Client: A tyrosine on one of the target's helices stands out in this site, with my 63-residue minibinder gathered around it. The target is an M48 family metallopeptidase from Gammaproteobacteria.

Target sequence: MSDWYKQKAFEVFSKRLDQLLSTAPWIKECPSINLRAMRSRWGSCAVNGKITLNTHLIKAPIACIDYVILHELCHHFEHNHSDKFYRLLNQVSPNWKQVKQYLDKAANLYLMT

Starting binder: QNEESLYSEKELVKNFSFLARYFIEENGGKASLKEITSFVENMMPGEPVKLMLRVVKKVLASQ

The two are predicted to dock like this:
Amino acid sequence: MSDWYKQKAFEVFSKRLDQLLSTAPWIKECPSINLRAMRSRWGSCAVNGKITLNTHLIKAPIACIDYVILHELCHHFEHNHSDKFYRLLNQVSPNWKQVKQYLDKAANLYLMT
Amino acid sequence: QNEESLYSEKELVKNFSFLARYFIEENGGKASLKEITSFVENMMPGEPVKLMLRVVKKVLASQ
């Protein structure tokens, strides 16, 4: 596997995050991004607001990258997966259910190393 | 300027093909060119539509 994909992943995820911040007015400062190769999740959001994205997410379609980023940005507003969280996610990512369904089914394709 | 060179042409063809086949299967093996292309375009916004159409047509022809 080329290190080019890892370097490209950070560049792309940072660019997508920067572009998506315009749809997330509750975010006051661009959060920092950490990359990890993970087996069980696509992203996470720490209490301090740091976003971790799965390196394997670079393999997925752009809509999946955007969905995961927006999902983690919603955690800056609501840590739990409450009704409030999903109302916000629906607002910023209206097609998220279809994107998540695809990503869940394609997970093995993208997570294999 | 090629703003997003995330994918090589080979990778785009693989991604478009997989998305097309996924959509066809999710719809019981029956989907129009327009429906498939719309789904693929929504999943890969900003990618070359001409290549996308060629790939989707090939996938349909192979059904």

Consultant: That tyrosine is the target's Y102, and the site also takes in a nearby loop carrying P61. Every structure and outcome here is a computed prediction, with no assay behind it. Each trial is compared with the template, meaning the best design so far.

Client: Binder E3 makes no steady contact, while F18 rests against target Y102 and L109. Is a variant with E3P and F18M worth synthesizing for tighter binding?

Consultant: Likely so: it is predicted to bind better and becomes the template. P3 makes no steady contact, and M18 lies against target L109 and Y110. Binder E11 gains a salt bridge to target K8, and binder N15 engages the target loop. Flexible methionine may fit better, but neither substitution can take sole credit.

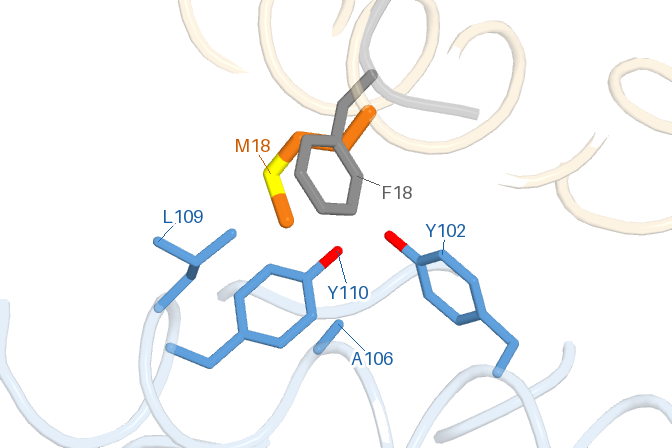
F18M beside target Y102, L109 and Y110, with the old side chain gray, the new one orange and target residues blue. Only one of the repeated predictions is pictured each time, with dashes for its possible hydrogen bonds; a bond that most other predictions lack is treated as absent in the text.

Client: Binder Y22 hydrogen-bonds to target Q101 and leans on Y102 and K105, while binder P45 touches target I62. Does binding go down with Y22Q and P45T?

Consultant: Yes, predicted binding falls sharply, and no reliable pose emerges. Losing the aromatic ring or the proline's rigidity could be responsible.

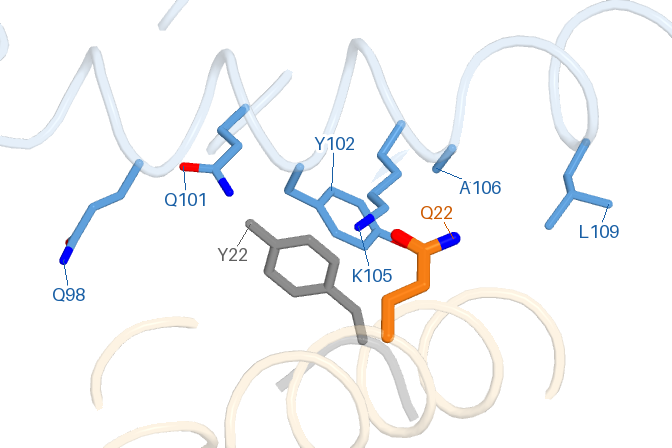
Y22Q laid onto the earlier pose, near target Q101, Y102 and K105.

Client: L53, in the binder's third helix, has no steady target contact. Would L53K strengthen the grip?

Consultant: Yes, the modelled grip strengthens, and L53K joins the template. The lysine makes no steady contact either, so the interface doesn't explain the gain.

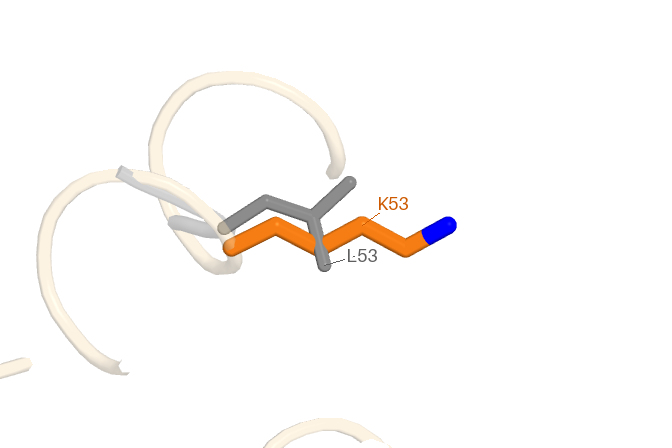
L53K, with no target residue close enough to draw.

Client: Binder loop residue Y7 hydrogen-bonds to the backbone of target A60 and I62 and packs against P61 and I62. Is Y7E worth making?

Consultant: No, it is expected to bind worse. E7 holds nothing steadily, the pose shifts, and the binder loses contacts with target K8 and V12. The tyrosine probably anchors this loop through both its ring and its hydrogen bonds.

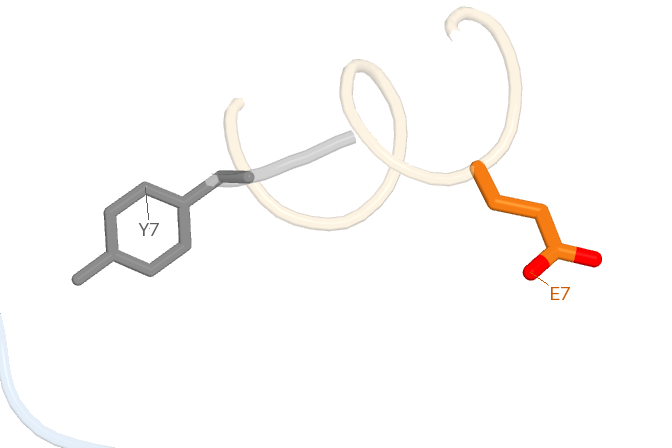
Y7E with the old binder laid onto the new pose, and no target residue near enough to draw.

Client: Binder E4 has no lasting contact with the target. Does binding drop after E4D?

Consultant: No, predicted binding stays level, so the template keeps E4. Aspartate is equally unengaged, and shortening a free acidic side chain probably matters little.

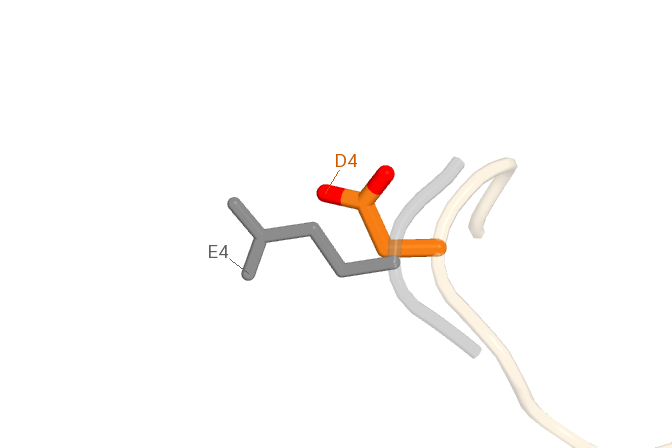
E4D, with no target residue in drawing range.

Client: V55, in the binder's third helix, also lacks a steady contact. Would V55T tighten the hold?

Consultant: No, the computed hold weakens. T55 makes no steady contact either, so the interface offers no explanation. A polar group might unsettle the binder's own packing.

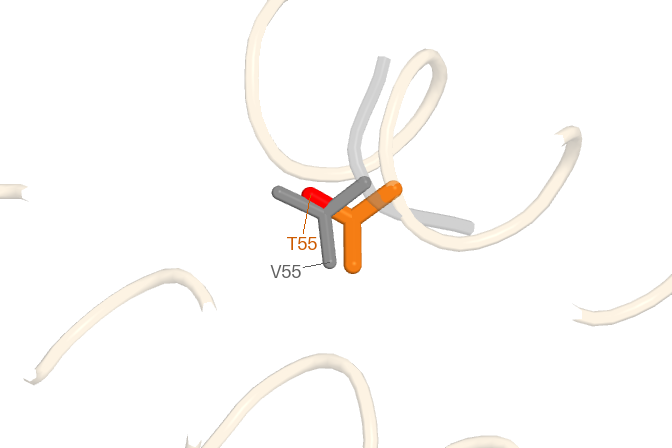
V55T, with no target residue nearby to show.

Client: Binder N15 hydrogen-bonds to target Y110 and the K59 backbone, and touches P61. Binder P45 sits against target I62. Should I synthesize N15M with P45R?

Consultant: No, the pair is predicted to bind worse. M15 only grazes target residues I58 to A60. R45 touches target A63 and forms a salt bridge with D66, but binder Y7 and Y22 lose their hydrogen bonds. The new bridge apparently cannot offset the losses, though either substitution could be at fault.

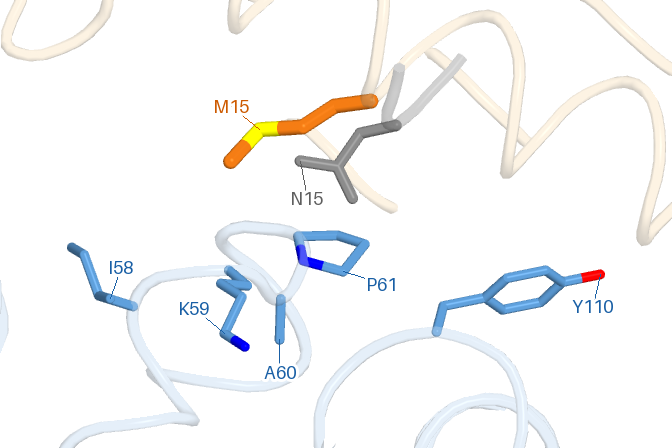
N15M beside target I58, K59, A60, P61 and Y110.

Client: Binder M43, in the second helix, packs against target A63, V99 and Y102, with a backbone hydrogen bond to A63. Does M43V lower binding?

Consultant: Yes, predicted binding drops steeply, leaving no trustworthy pose. A short, branched side chain probably cannot fill the hydrophobic space that methionine reaches.

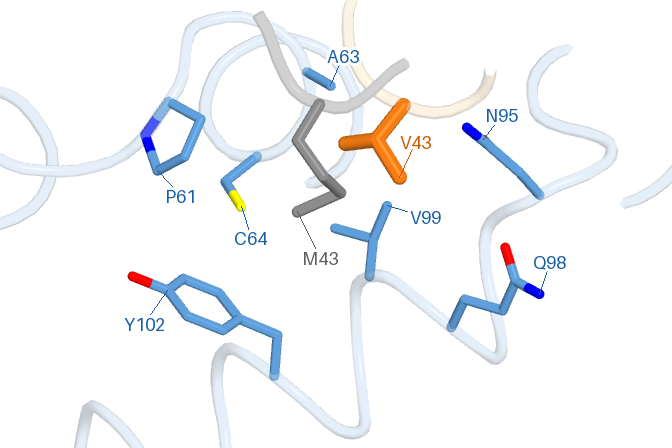
M43V among target P61, A63, V99 and Y102.

Client: Back to binder N15, which contacts target K59, P61 and Y110. Would N15E strengthen the grip?

Consultant: No, modelled binding stays roughly where it was, and N15 stays. E15 keeps only the P61 contact, and binder Y7 and Y22 lose hydrogen bonds. Binder E4 and L6 gain contacts with target K15, which may compensate.

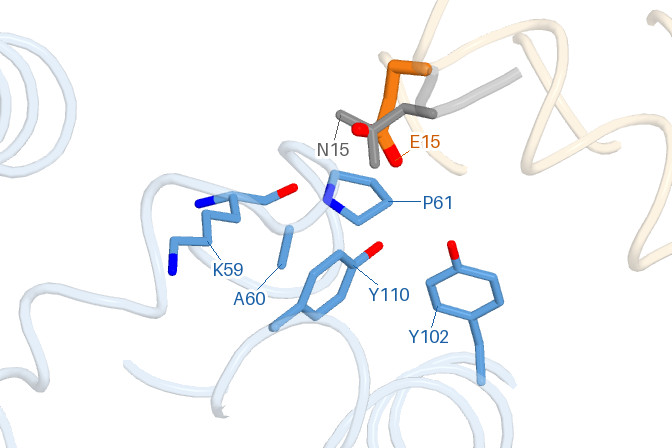
N15E near target K59, P61 and Y110.

Client: Binder N15 meets the target loop and Y110, and binder M43 lies against target A63, V99 and Y102. Are N15L and M43T worth making together?

Consultant: No, predicted binding is far worse, with no dependable pose. Threonine is short and branched like valine, so position 43 could account for this, though leucine may contribute.

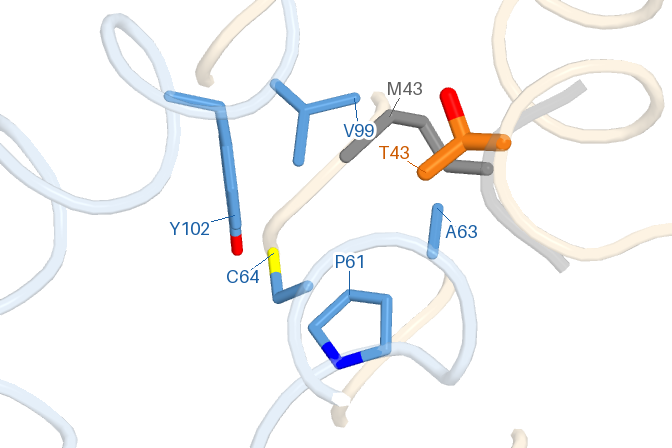
M43T laid onto the earlier pose, near target P61, A63, V99 and Y102.

Client: Binder E26 hydrogen-bonds to target Q101 and forms a salt bridge with K105, while N15 bonds to target K59 and Y110. Does binding fall with N15Y and E26F?

Consultant: Yes, the prediction is far worse. Y15 bonds to the target's I58 backbone and lies along K59 to P61. F26 merely touches Q101, and binder Y22 loses its bond to that residue. Losing the polar links at Q101 and K105 may be costly, but the bulky Y15 could share the blame.

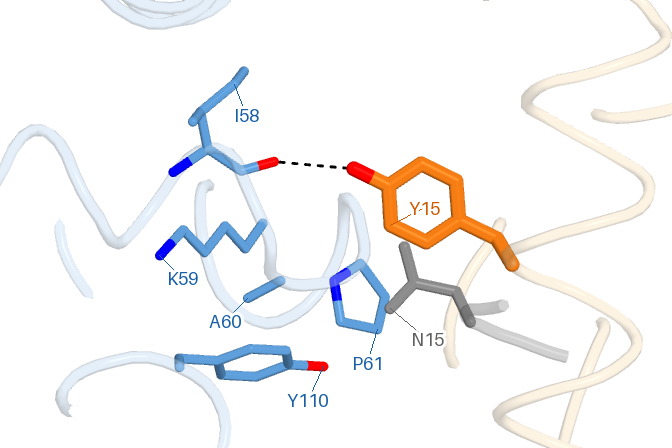
N15Y beside target I58, K59, A60, P61 and Y110.

Client: Binder E11 forms a salt bridge with target K8. Would E11D improve the hold?

Consultant: No, computed binding is about the same, so E11 stays. The shorter aspartate loses the bridge, and binder L6 loses its backbone bond to K8, while binder Y7 gains contact with target A60. That bridge seems dispensable.

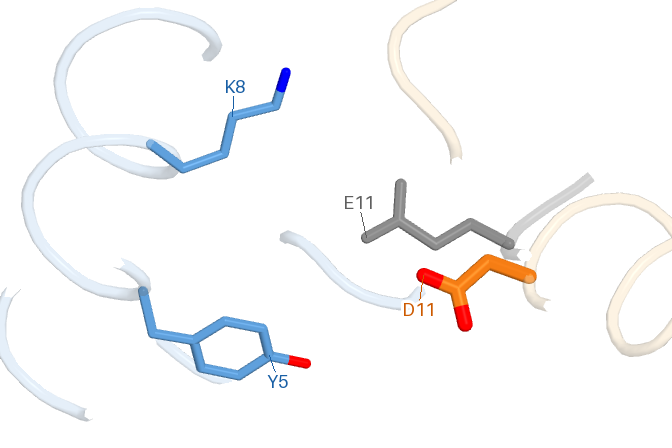
E11D near target Y5 and K8.

Client: Binder E25 pairs with target K105 in a salt bridge. Is E25K worth synthesizing?

Consultant: No, it is predicted to bind worse. K25 finds no steady partner. Reversing the charge removes an attraction and probably adds repulsion from K105.

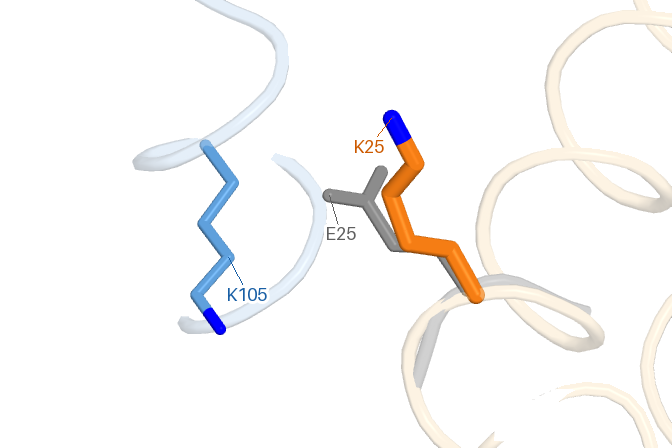
E25K beside target K105.

Client: Binder loop residue L6 touches target V12, R16 and I62, and its backbone hydrogen-bonds to K8. Does binding go down after L6I?

Consultant: No, predicted binding goes up instead, and L6I enters the template. I6 keeps only the K8 and V12 contacts, but binder Y7 now packs against target A60, and M43 against P61. Isoleucine's branching near the backbone may steady the loop and help the binder seat.

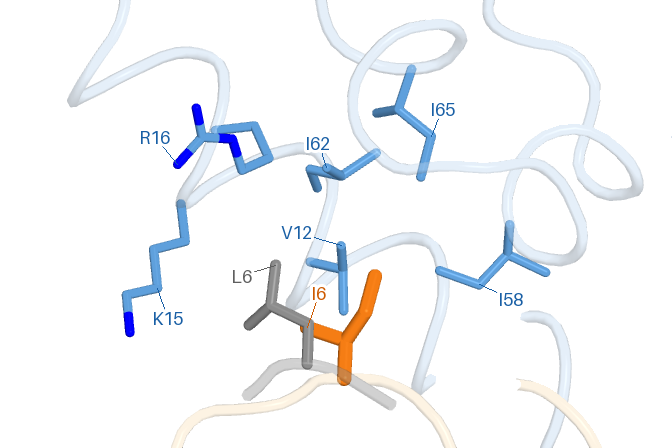
L6I near target V12, R16 and I62.

Client: Binder Y22 lies across target Q101, Y102 and K105, hydrogen-bonding to Q101. Would Y22G strengthen the grip?

Consultant: No, the modelled grip is much weaker. G22 scarcely reaches Y102, the pose shifts, and binder I6 lets go of target K8 and V12. Glycine removes the ring and can loosen a helix. Together with the earlier glutamine variant, this suggests the ring matters.

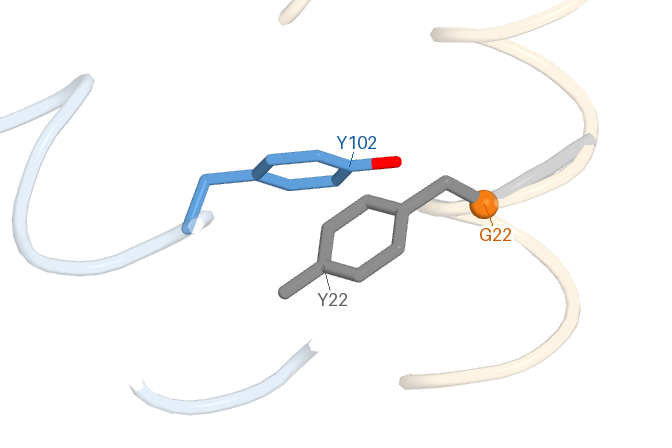
Y22G near target Y102, with the old binder laid onto the new pose.

Client: Binder M18 rests on target L109 and Y110. Is M18V worth making?

Consultant: No, expect weaker binding. V18 touches target Y102 and L109, as the original phenylalanine does, and misses Y110. Binder N15 also loses its contacts with target K59 and P61. Methionine's flexible reach may suit this spot better than either alternative.

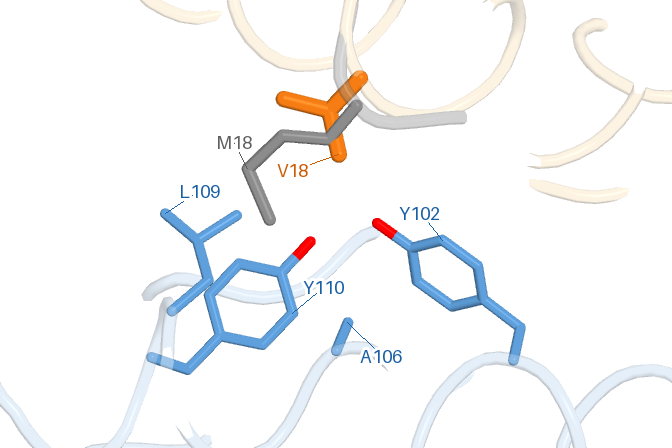
M18V beside target Y102, L109 and Y110.

Client: Binder L19 packs against target P61 and Y102, and binder E25 pairs with target K105. Does binding fall with L19K and E25R?

Consultant: Yes, predicted binding falls sharply, and no credible pose remains. Lysine would put a charge against a hydrophobic patch, while arginine repeats the charge reversal beside K105. Their shares cannot be separated.

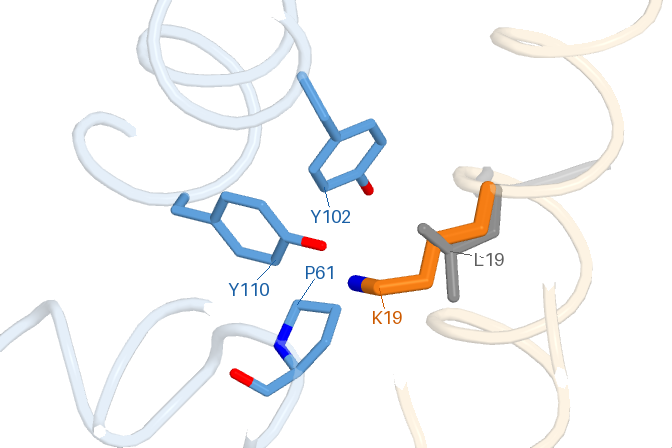
L19K laid onto the earlier pose, near target P61, Y102 and Y110.

Client: Which design comes out best overall?

Consultant: The one carrying E3P, L6I, F18M and L53K. It is predicted to bind far better than the start, with a confidently modelled interface.

Final binder: QNPESIYSEKELVKNFSMLARYFIEENGGKASLKEITSFVENMMPGEPVKLMKRVVKKVLASQ

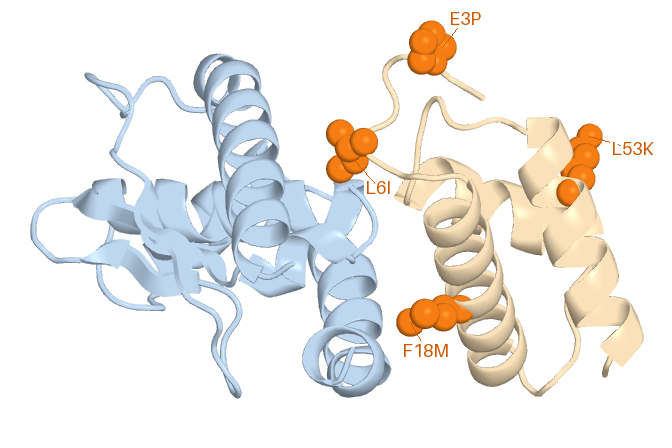
The final complex, with the target pale blue, the binder pale orange and side chains that differ from the start as orange spheres.

Client: So what does this target want from a binder?

Consultant: The predictions favor hydrophobic packing around target P61 and Y102, supplied by the binder's long M43, aromatic Y22 and L19, though L19 is only changed in a pair. They favor flexible methionine at binder position 18, reaching target L109 and Y110. In the binder's loop, isoleucine at 6 suits target V12, and tyrosine at 7 holds the backbone of target A60 and I62.

Around that core, they favor acidic residues facing target K105, with firmer evidence for binder E25 than for E26. Binder position 15 accepts polar asparagine or glutamate, while more hydrophobic replacements fare worse, although always alongside another substitution. Away from the interface, they favor lysine at binder 53 and valine at 55, for reasons the contacts don't reveal. Avoid short, branched side chains at binder 18 and 43, removing the rings at 7 and 22, and positive charge facing target K105.